Editing a nanobody against an anti-sigma factor antagonist

The target was an anti-sigma factor antagonist from Streptomycetaceae.

Target sequence: MPEYALTIEVRTRPVGVTVVALAGELDHHTAPRLHRAVERTAEDLPLVLDLTRLGFCDSVGVAELLFAFRRTRAAGTSLALAGTSPDLGRLLAMAGVDGLLPSHDTVDAAVGALHRGG

Starting nanobody, numbered sequentially along its chain rather than by an antibody scheme: QLQLVETGGGLVKPGGSLRLSCVVSGFTSKFDYMAWVRQAPGKELEWVSSIVVMFGIKYYEDSVKGRFTISTDNAKNTLYLQMSSLKPEDTAVYYCARFNLLSPDSDYWGQGTQVTVSS

Predicted structure:
């Protein structure tokens, strides 16, 4: 069914940053899976959402990214994106949140940024 | 200062309907999400439904899907919860809450309205 159009892999890097890697589509059908995956991560670690293999993201997907952002802010930690596509970048800009969700070209760059900040 | 006032609660028989209203006064933002949260006697708070204002996206707890509808009327600064096919387990105090996606330290809650579903 459509809810399995998203693959989620969770890894904690040795430097103490959680990476949640997404492949496929993030939309109404798959967003609940991302929501639960993030809730199961350690609250006290910075979070990277790896979007390098994400092929589709609509406004429901953006809402899930913002819920993840809010969770990290509530816990006193931080969130970064890796591999934001041009289409997603436009959607974030139109929503007015592109400056709040830092995006890096690679997972390693995002991890490095969050490790140095925290 | 932001204030939330719930109305519309009452006593209703199983299978009946109620519409809860939450009037919001004060500053609001497209980054808000509004929620209905309930507390049954002796139970923990239970999230019921949310709407993300900037996208109009609606979320429902599984036990209320298909029976409850969340909506807003921006002209009246009002959040609604239309409840249908009510069951005794829906008996609770229902709270309206406002959260902000960017500022988790600025949550606001109403005082609640009692819903009682009883034969």
């Amino acid at each position: 069914m459509p809810e399995y159009a998203l693959t989620i892999e969770v890894r904690t890097r040795p430097v103490g940053v959680t990476v949640v890697a997404l492949a496929g589509e993030l939309d109404h059908h798959t967003a609940p899976r991302l929501h639960r995956a993030v809730e199961r991560t350690a609250e006290d670690l910075p979070l990277v959402l790896d979007l390098t293999r994400l092929g589709f993201c609509d406004s429901v997907g953006v809402a899930e990214l913002l819920f993840a952002f809010r969770r990290t802010r509530a816990a006193g930690t931080s969130l970064a994106l890796a591999g934001t596509s041009p289409d997603l970048g436009r959607l974030l800009a139109m929503a007015g949140v592109d400056g709040l969700l830092p995006s890096h070209d690679t997972v390693d760059a995002a991890v490095g940024a969050l490790h140095r900040g925290g | 200062q932001l204030q939330l006032v719930e109305t519309g609660g009452g006593l209703v028989k199983p299978g009946g309907s109620l519409r809860l209203s939450c009037v919001v006064s004060g500053f609001t933002s497209k980054f808000d999400y509004m929620a209905w949260v309930r507390q049954a006697p002796g139970k923990e708070l239970e999230w019921v439904s949310s709407i993300v204002v900037m996208f109009g996206i609606k979320y429902y707890e599984d036990s209320v899907k298909g029976r409850f509808t969340i909506s807003t009327d921006n002209a009246k600064n009002t959040l609604y919860l239309q409840m249908s096919s009510l069951k005794p387990e829906d008996t609770a105090v229902y709270y309206c809450a406002r959260f902000n996606l960017l500022s988790p330290d600025s949550d606001y809650w109403g005082q609640g309205t009692q819903v009682t579903v009883s034969s």

All structures and outcomes here were computed rather than measured, so every statement about binding is a prediction.

The first step changed N to H at position 100, in the nanobody's CDR3, and the variant ranked lower than the starting design. N100 had made a hydrogen bond to target R70 through its backbone, and H100 kept that bond, so the contacts did not explain the drop. The start remained the parent, meaning the best design so far and the one on which the next edit was made.

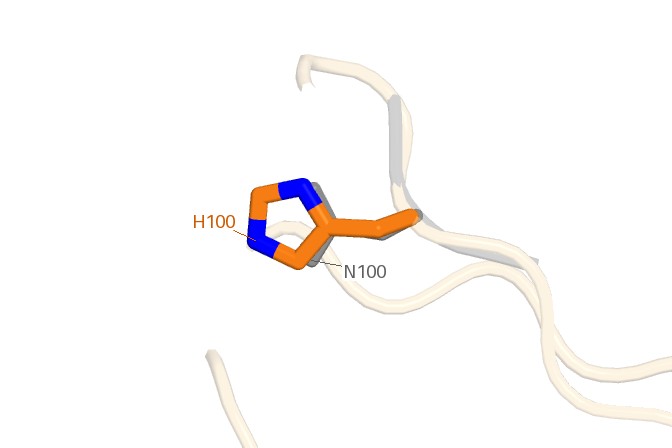
N to H at position 100, with the old side chain in gray and the new one in orange; target residues are blue in close-ups, but none was near enough to draw here. Each close-up shows one of several predicted models, with close polar atoms joined by dashes; the text follows the consensus of the predictions, so the two can differ.

Next came F to S at position 31, in CDR1, which was predicted to be very harmful. F31 had rested against target V97, whereas the serine variant could not be placed reliably on the target. Serine is small and polar, so it probably left bare a hydrophobic spot that the ring had covered. F31 was retained.

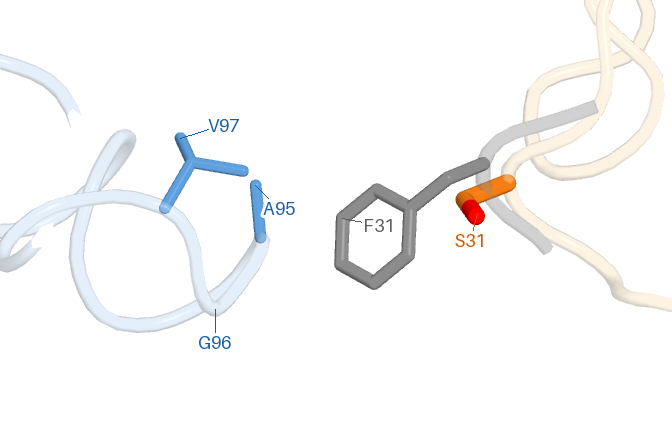
F to S at position 31, with the variant laid onto the parent's pose beside target A95, G96 and V97.

Changing I to H at position 57, in CDR2, ranked far lower than the parent. Isoleucine had lain against V60 on a target helix, and with histidine there was no dependable model of the complex. Two branched aliphatic side chains fit together readily, and a flat, polar ring was presumably a poor substitute. The edit was dropped.

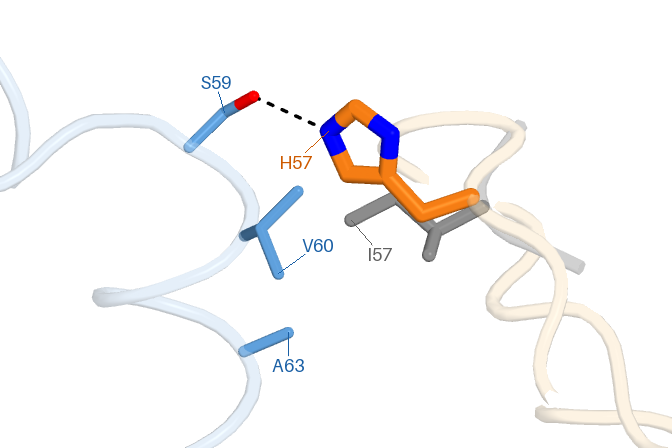
I to H at position 57, with target S59, V60 and A63.

The fourth step, F to L at position 99 in CDR3, was predicted to be strongly harmful. F99 had leaned on target R70, and the leucine variant's position on the target was uncertain. An aromatic face can interact favorably with arginine's charged group in a way that leucine cannot, which suggests that being hydrophobic was not enough here. The parent stood.

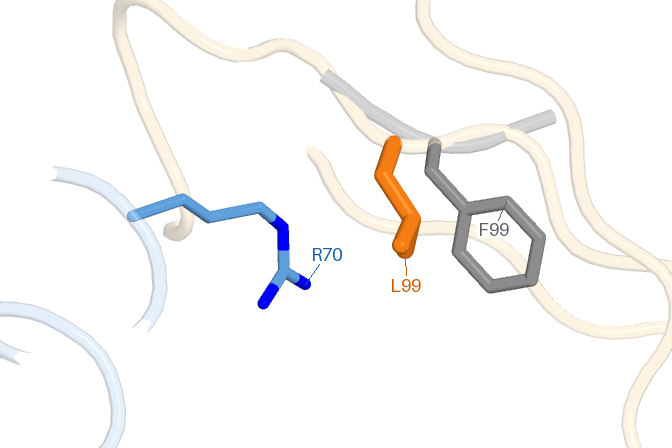
F to L at position 99, next to target R70.

The fifth step combined T to L at position 28, M to L at position 34 and M to L at position 54, and it ranked higher. Positions 28 and 34, in CDR1, had no consistent contact with the target before or after. In CDR2, L54 touched target A95 as M54 had. Leucine is less flexible than methionine and may have offered similar hydrophobic contact at a lower cost in lost motion, but no variant separated the edits, so none could be credited alone. All three went into the new parent.

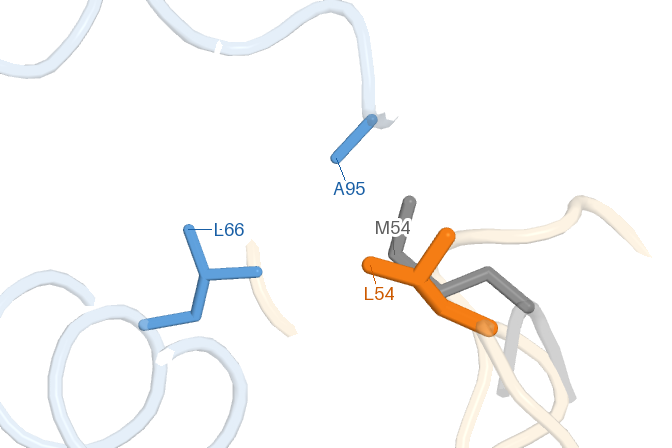
M to L at position 54, with target L66 and A95.

V to S at position 52, K to T at position 58 and N to H at position 100 were then made together, and the result ranked far lower. In the parent, V52 in CDR2 touched target F67, K58 had no regular partner on the target, and the backbone of N100 bonded to target R70. The variant gave no trustworthy binding geometry. A polar serine beside the target's phenyl ring was one plausible cost, and H100 had already ranked lower alone, but the loss could not be divided among the edits. None was kept.

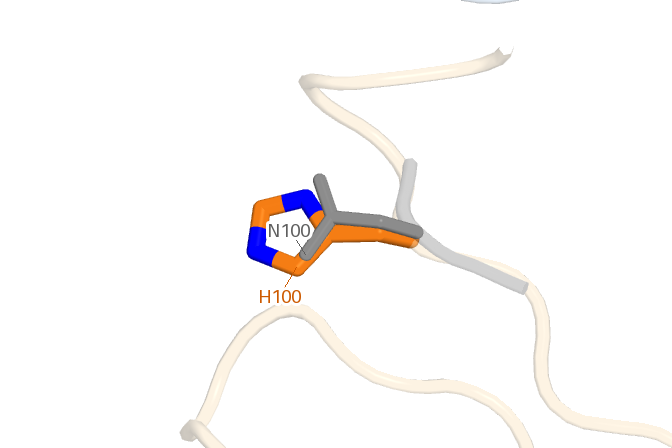
N to H at position 100, one of this step's three edits, with no target residue near enough to draw.

S to D at position 103, in CDR3, was predicted to be helpful. Neither residue held a steady contact with the target, so the contacts offered no explanation. Neighboring loop residues did meet target R70 and R73, and an added negative charge might have been favored at a distance by those arginines. D103 was carried forward.

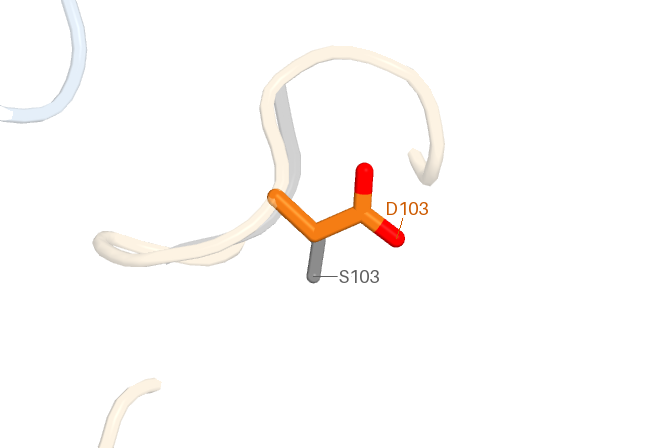
S to D at position 103, with no target residue within drawing range.

At the adjacent site, P to W at position 104 ranked far lower. Proline had sat against target R70, R73 and A74, and tryptophan reached the same three residues. The list of partners therefore did not account for the loss. Proline restricts the backbone and may have held CDR3 in shape, or the large indole may have fitted the helix surface awkwardly. P104 stayed.

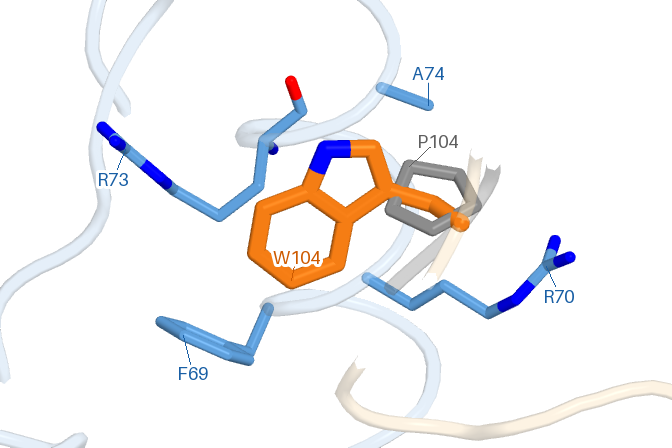
P to W at position 104, with target F69, R70, R73 and A74.

The ninth step, D to E at position 107 in CDR3, was predicted to be harmful. D107 had formed a salt bridge with target R70, while E107 made no lasting contact. Elsewhere, binder Y33 gained packing against target R70, and binder L54 against target A95, without making up the difference. Since the charge was unchanged, glutamate's extra methylene probably carried the carboxylate out of position. The parent kept D107.

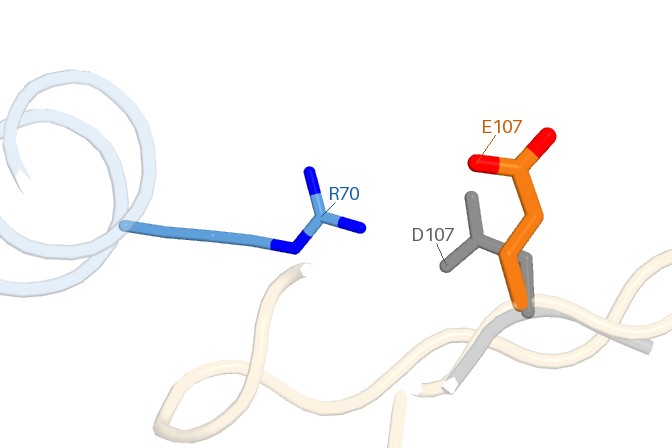
D to E at position 107, with target R70.

With Y to F at position 59, in CDR2, the design ranked lower. Tyrosine had touched target F67; phenylalanine touched both F67 and V60, and binder L54 gained contact with target A95. These added contacts did not explain a decline. The lost hydroxyl may have suited a partly solvated spot, although no hydrogen bond from it to the target was seen. The edit was set aside.

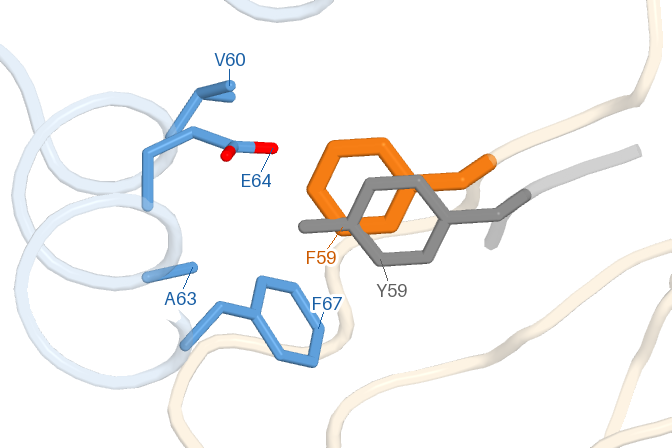
Y to F at position 59, with target V60, A63, E64 and F67.

F to G at position 99 ranked far below the parent. In this parent F99 only grazed target R70, and glycine lost even that, though binder Y33 picked up packing against the arginine. The penalty was large for so light a contact. Together with the earlier leucine result, it suggested that the ring also supported the nanobody's own loop structure. F99 remained.

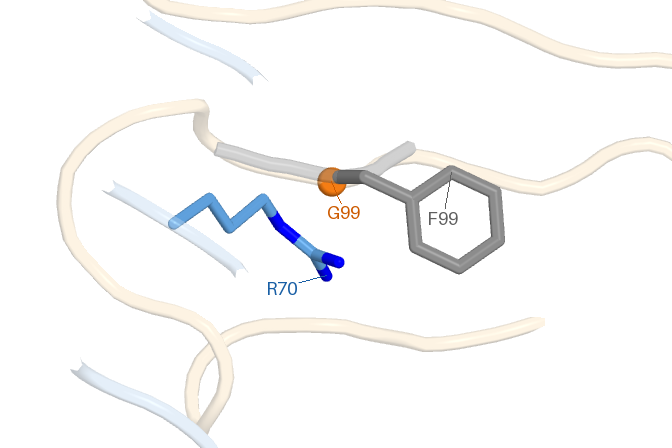
F to G at position 99, with target R70.

The twelfth step changed L to F at position 101, in CDR3, and was predicted to be helpful. Both side chains lay against target L66 and F67. Around the edit, binder F31 gained contact with target L100 and binder Y33 with target R70, while binder L102 lost its contact with target F69. The larger ring probably filled this hydrophobic patch more completely and let the neighboring loops settle a little differently. This variant became the parent.

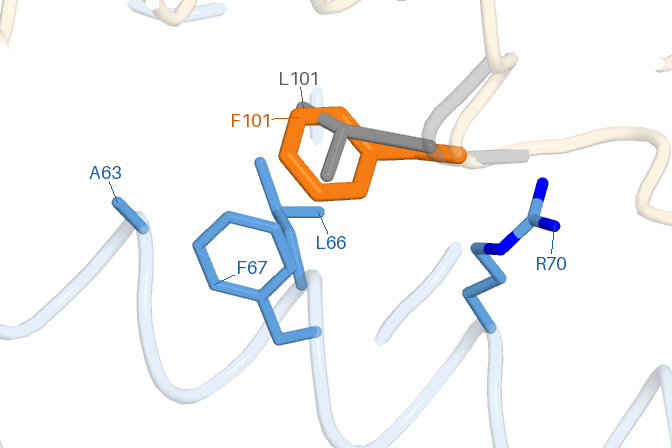
L to F at position 101, with target A63, L66, F67 and R70.

The next step joined Y to A at position 33, V to L at position 52 and L to G at position 102, a set predicted to be very harmful. Y33, in CDR1, had packed against target F67 and R70 and hydrogen-bonded to R70. V52 had also touched target F67, and L102 had met target L100 while its backbone bonded to target R73. No reliable complex emerged for the variant. Stripping two large side chains and enlarging a third could have disturbed several parts of the interface, but their separate effects were unknown. All three edits were discarded.

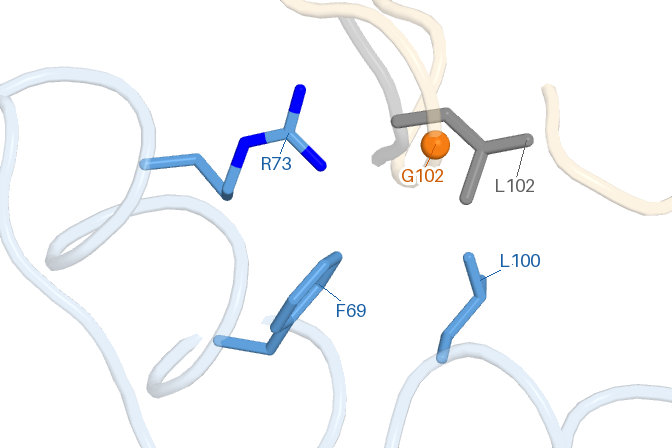
L to G at position 102, with target F69, R73 and L100.

D to S at position 107 ranked far lower. The salt bridge to target R70 disappeared, and serine found no stable partner on the target. That arginine gained packing from binder F101 and a backbone hydrogen bond from binder P104, which did not compensate. Read alongside the glutamate variant, this implied that the position needed both a negative charge and aspartate's particular reach. D107 was again retained.

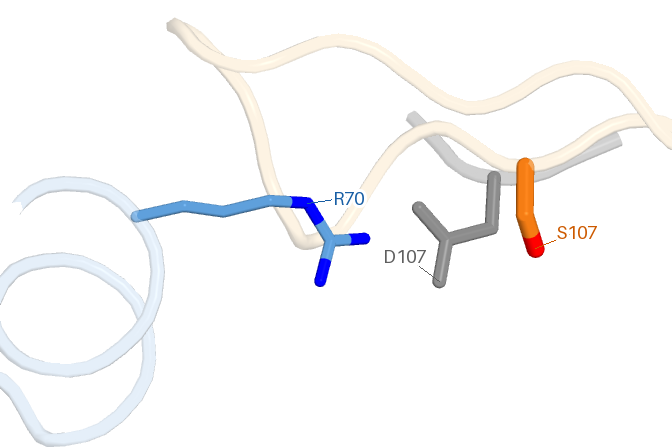
D to S at position 107, with target R70.

V to L at position 53, in CDR2, ranked higher. Neither valine nor leucine touched the target consistently, so direct contacts left the gain unexplained. An indirect effect on the loop was possible, since it also carried the contacting residues V52, F55 and I57. L53 became part of the parent.

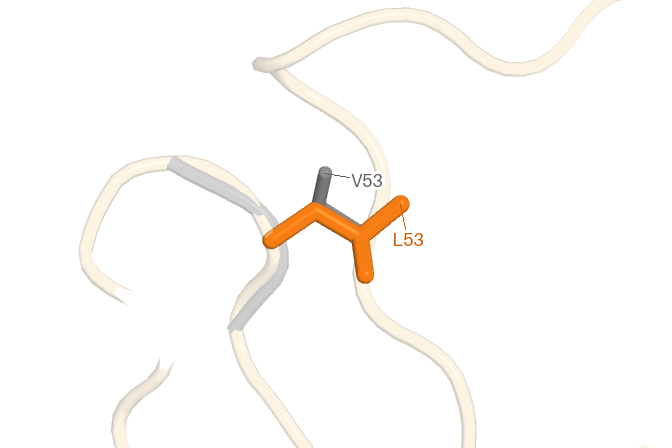
V to L at position 53, with no target residue close enough to show.

Y to F at position 59 was then tried on this newer parent and was predicted to be harmful. Phenylalanine reached target V60, A63 and F67, where tyrosine had touched only F67. The same edit had now ranked lower in two backgrounds despite wider contact, a reminder that touching more residues need not improve predicted binding. Y59 was kept.

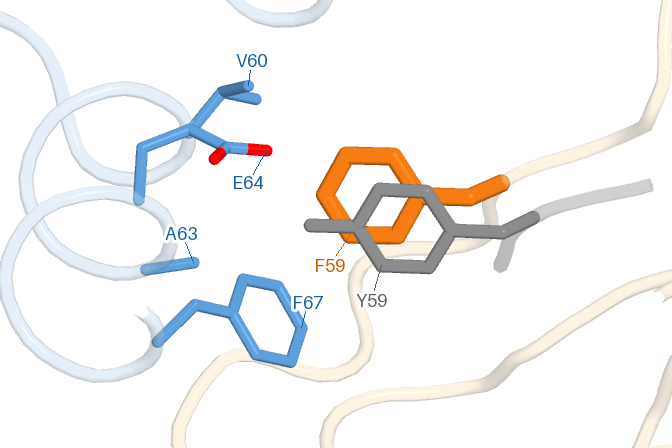
Y to F at position 59 in the newer parent, with target V60, A63, E64 and F67.

Changing Y to H at position 33 sent the design far down the ranking. Histidine still touched target F67 but lost both the packing and the hydrogen bond that tyrosine had made with target R70. Binder F101 gained contact with that arginine without rescuing the variant. Tyrosine's longer, hydroxyl-tipped side chain apparently spanned the two target residues in a way the smaller ring could not. The parent was unchanged.

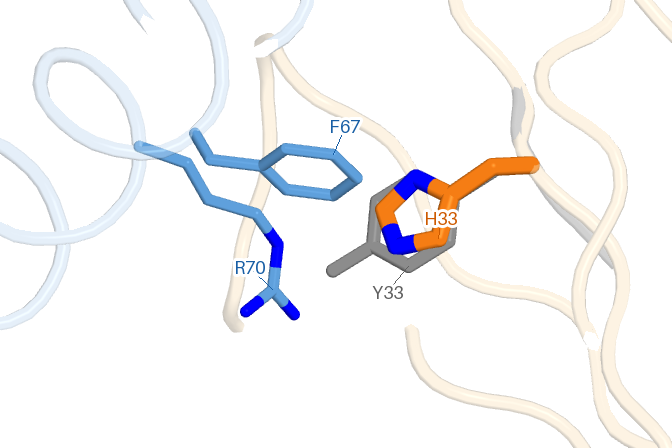
Y to H at position 33, with target F67 and R70.

F to G at position 31 was predicted to be severely harmful. F31 had covered target V97 and L100, and glycine reached neither. The hydrogen bond from binder K30 to the backbone of target A95 was lost too. As with serine at this position, removing the ring probably took away a hydrophobic anchor, and here it seemed to loosen the neighboring residue as well. The edit was not kept.

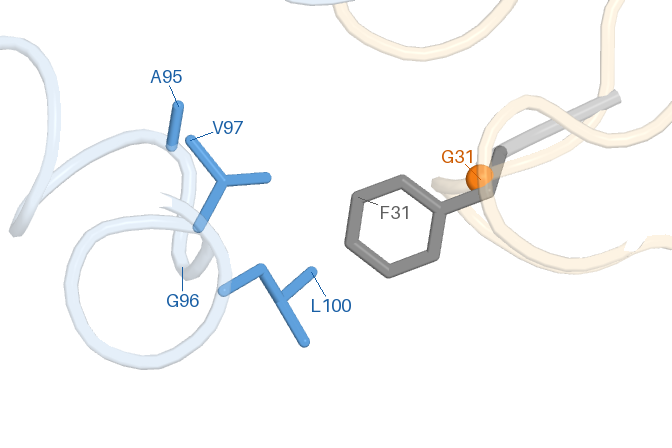
F to G at position 31, with target A95, G96, V97 and L100.

F to E at position 101 ranked far lower than the parent. The ring had been seated on target L66 and F67, and the glutamate variant could not be positioned with confidence. Although target R70 lay nearby, burying a charge against those nonpolar residues was probably costly, consistent with a site that accepted leucine and preferred phenylalanine. F101 stayed.

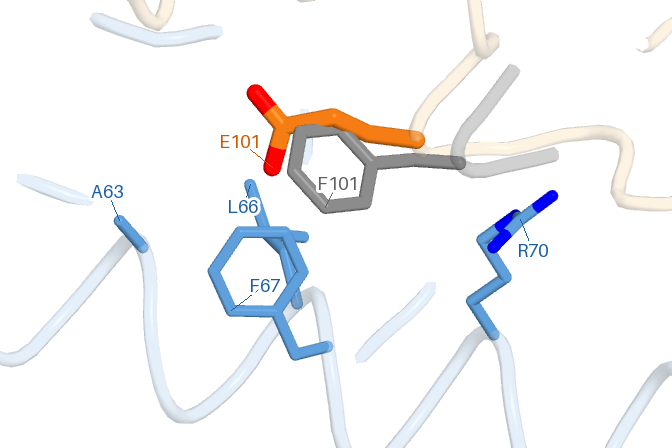
F to E at position 101, with target A63, L66, F67 and R70.

The best design overall was the parent formed at the fifteenth step. It carried T to L at position 28, M to L at positions 34 and 54, V to L at position 53, L to F at position 101 and S to D at position 103. It ranked far higher than the start, and its interface was predicted with confidence.

Final sequence: QLQLVETGGGLVKPGGSLRLSCVVSGFLSKFDYLAWVRQAPGKELEWVSSIVLLFGIKYYEDSVKGRFTISTDNAKNTLYLQMSSLKPEDTAVYYCARFNFLDPDSDYWGQGTQVTVSS

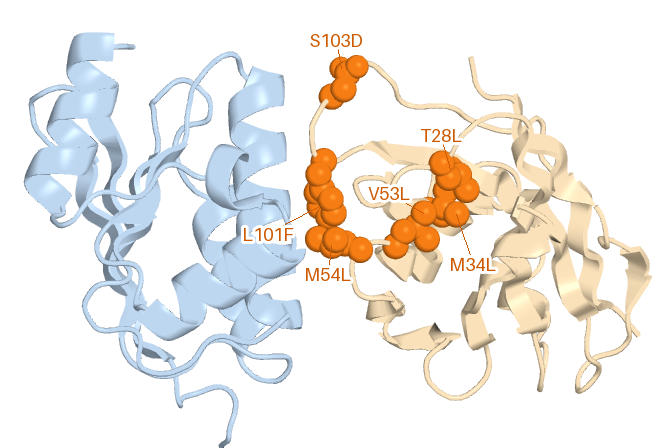
The whole final complex, with the target in pale blue, the nanobody in pale orange and the side chains that differ from the start as orange spheres.

The predictions favored a binder that covered the target's largely helical, hydrophobic surface and surrounded its R70. Phenylalanine was preferred at binder position 101, against target L66 and F67, and at position 31, against target V97 and L100. In CDR2, V52 and Y59 met target F67, I57 met target S59 and V60, and F55, which was never edited, met target S59, V62 and A95. Around target R70, the preferred residues were tyrosine at position 33 for packing and a hydrogen bond, phenylalanine at 99, proline at 104 and aspartate at 107 for the salt bridge, with N100 adding a backbone hydrogen bond. Binder K30 bonded to the backbone of target A95, and binder L102 rested on target L100.

Away from direct contact, the predictions favored leucine at binder position 53 and aspartate at 103, while the leucines at 28, 34 and 54 were supported only as a group. They disfavored shrinking the aromatic residues at 31, 33 and 99, putting histidine at 57 or 100 or glutamate at 101, replacing P104 with a bulky tryptophan, and removing the charge at 107. Even conservative edits, such as lengthening D107 to glutamate or taking the hydroxyl off Y59, were predicted to weaken binding.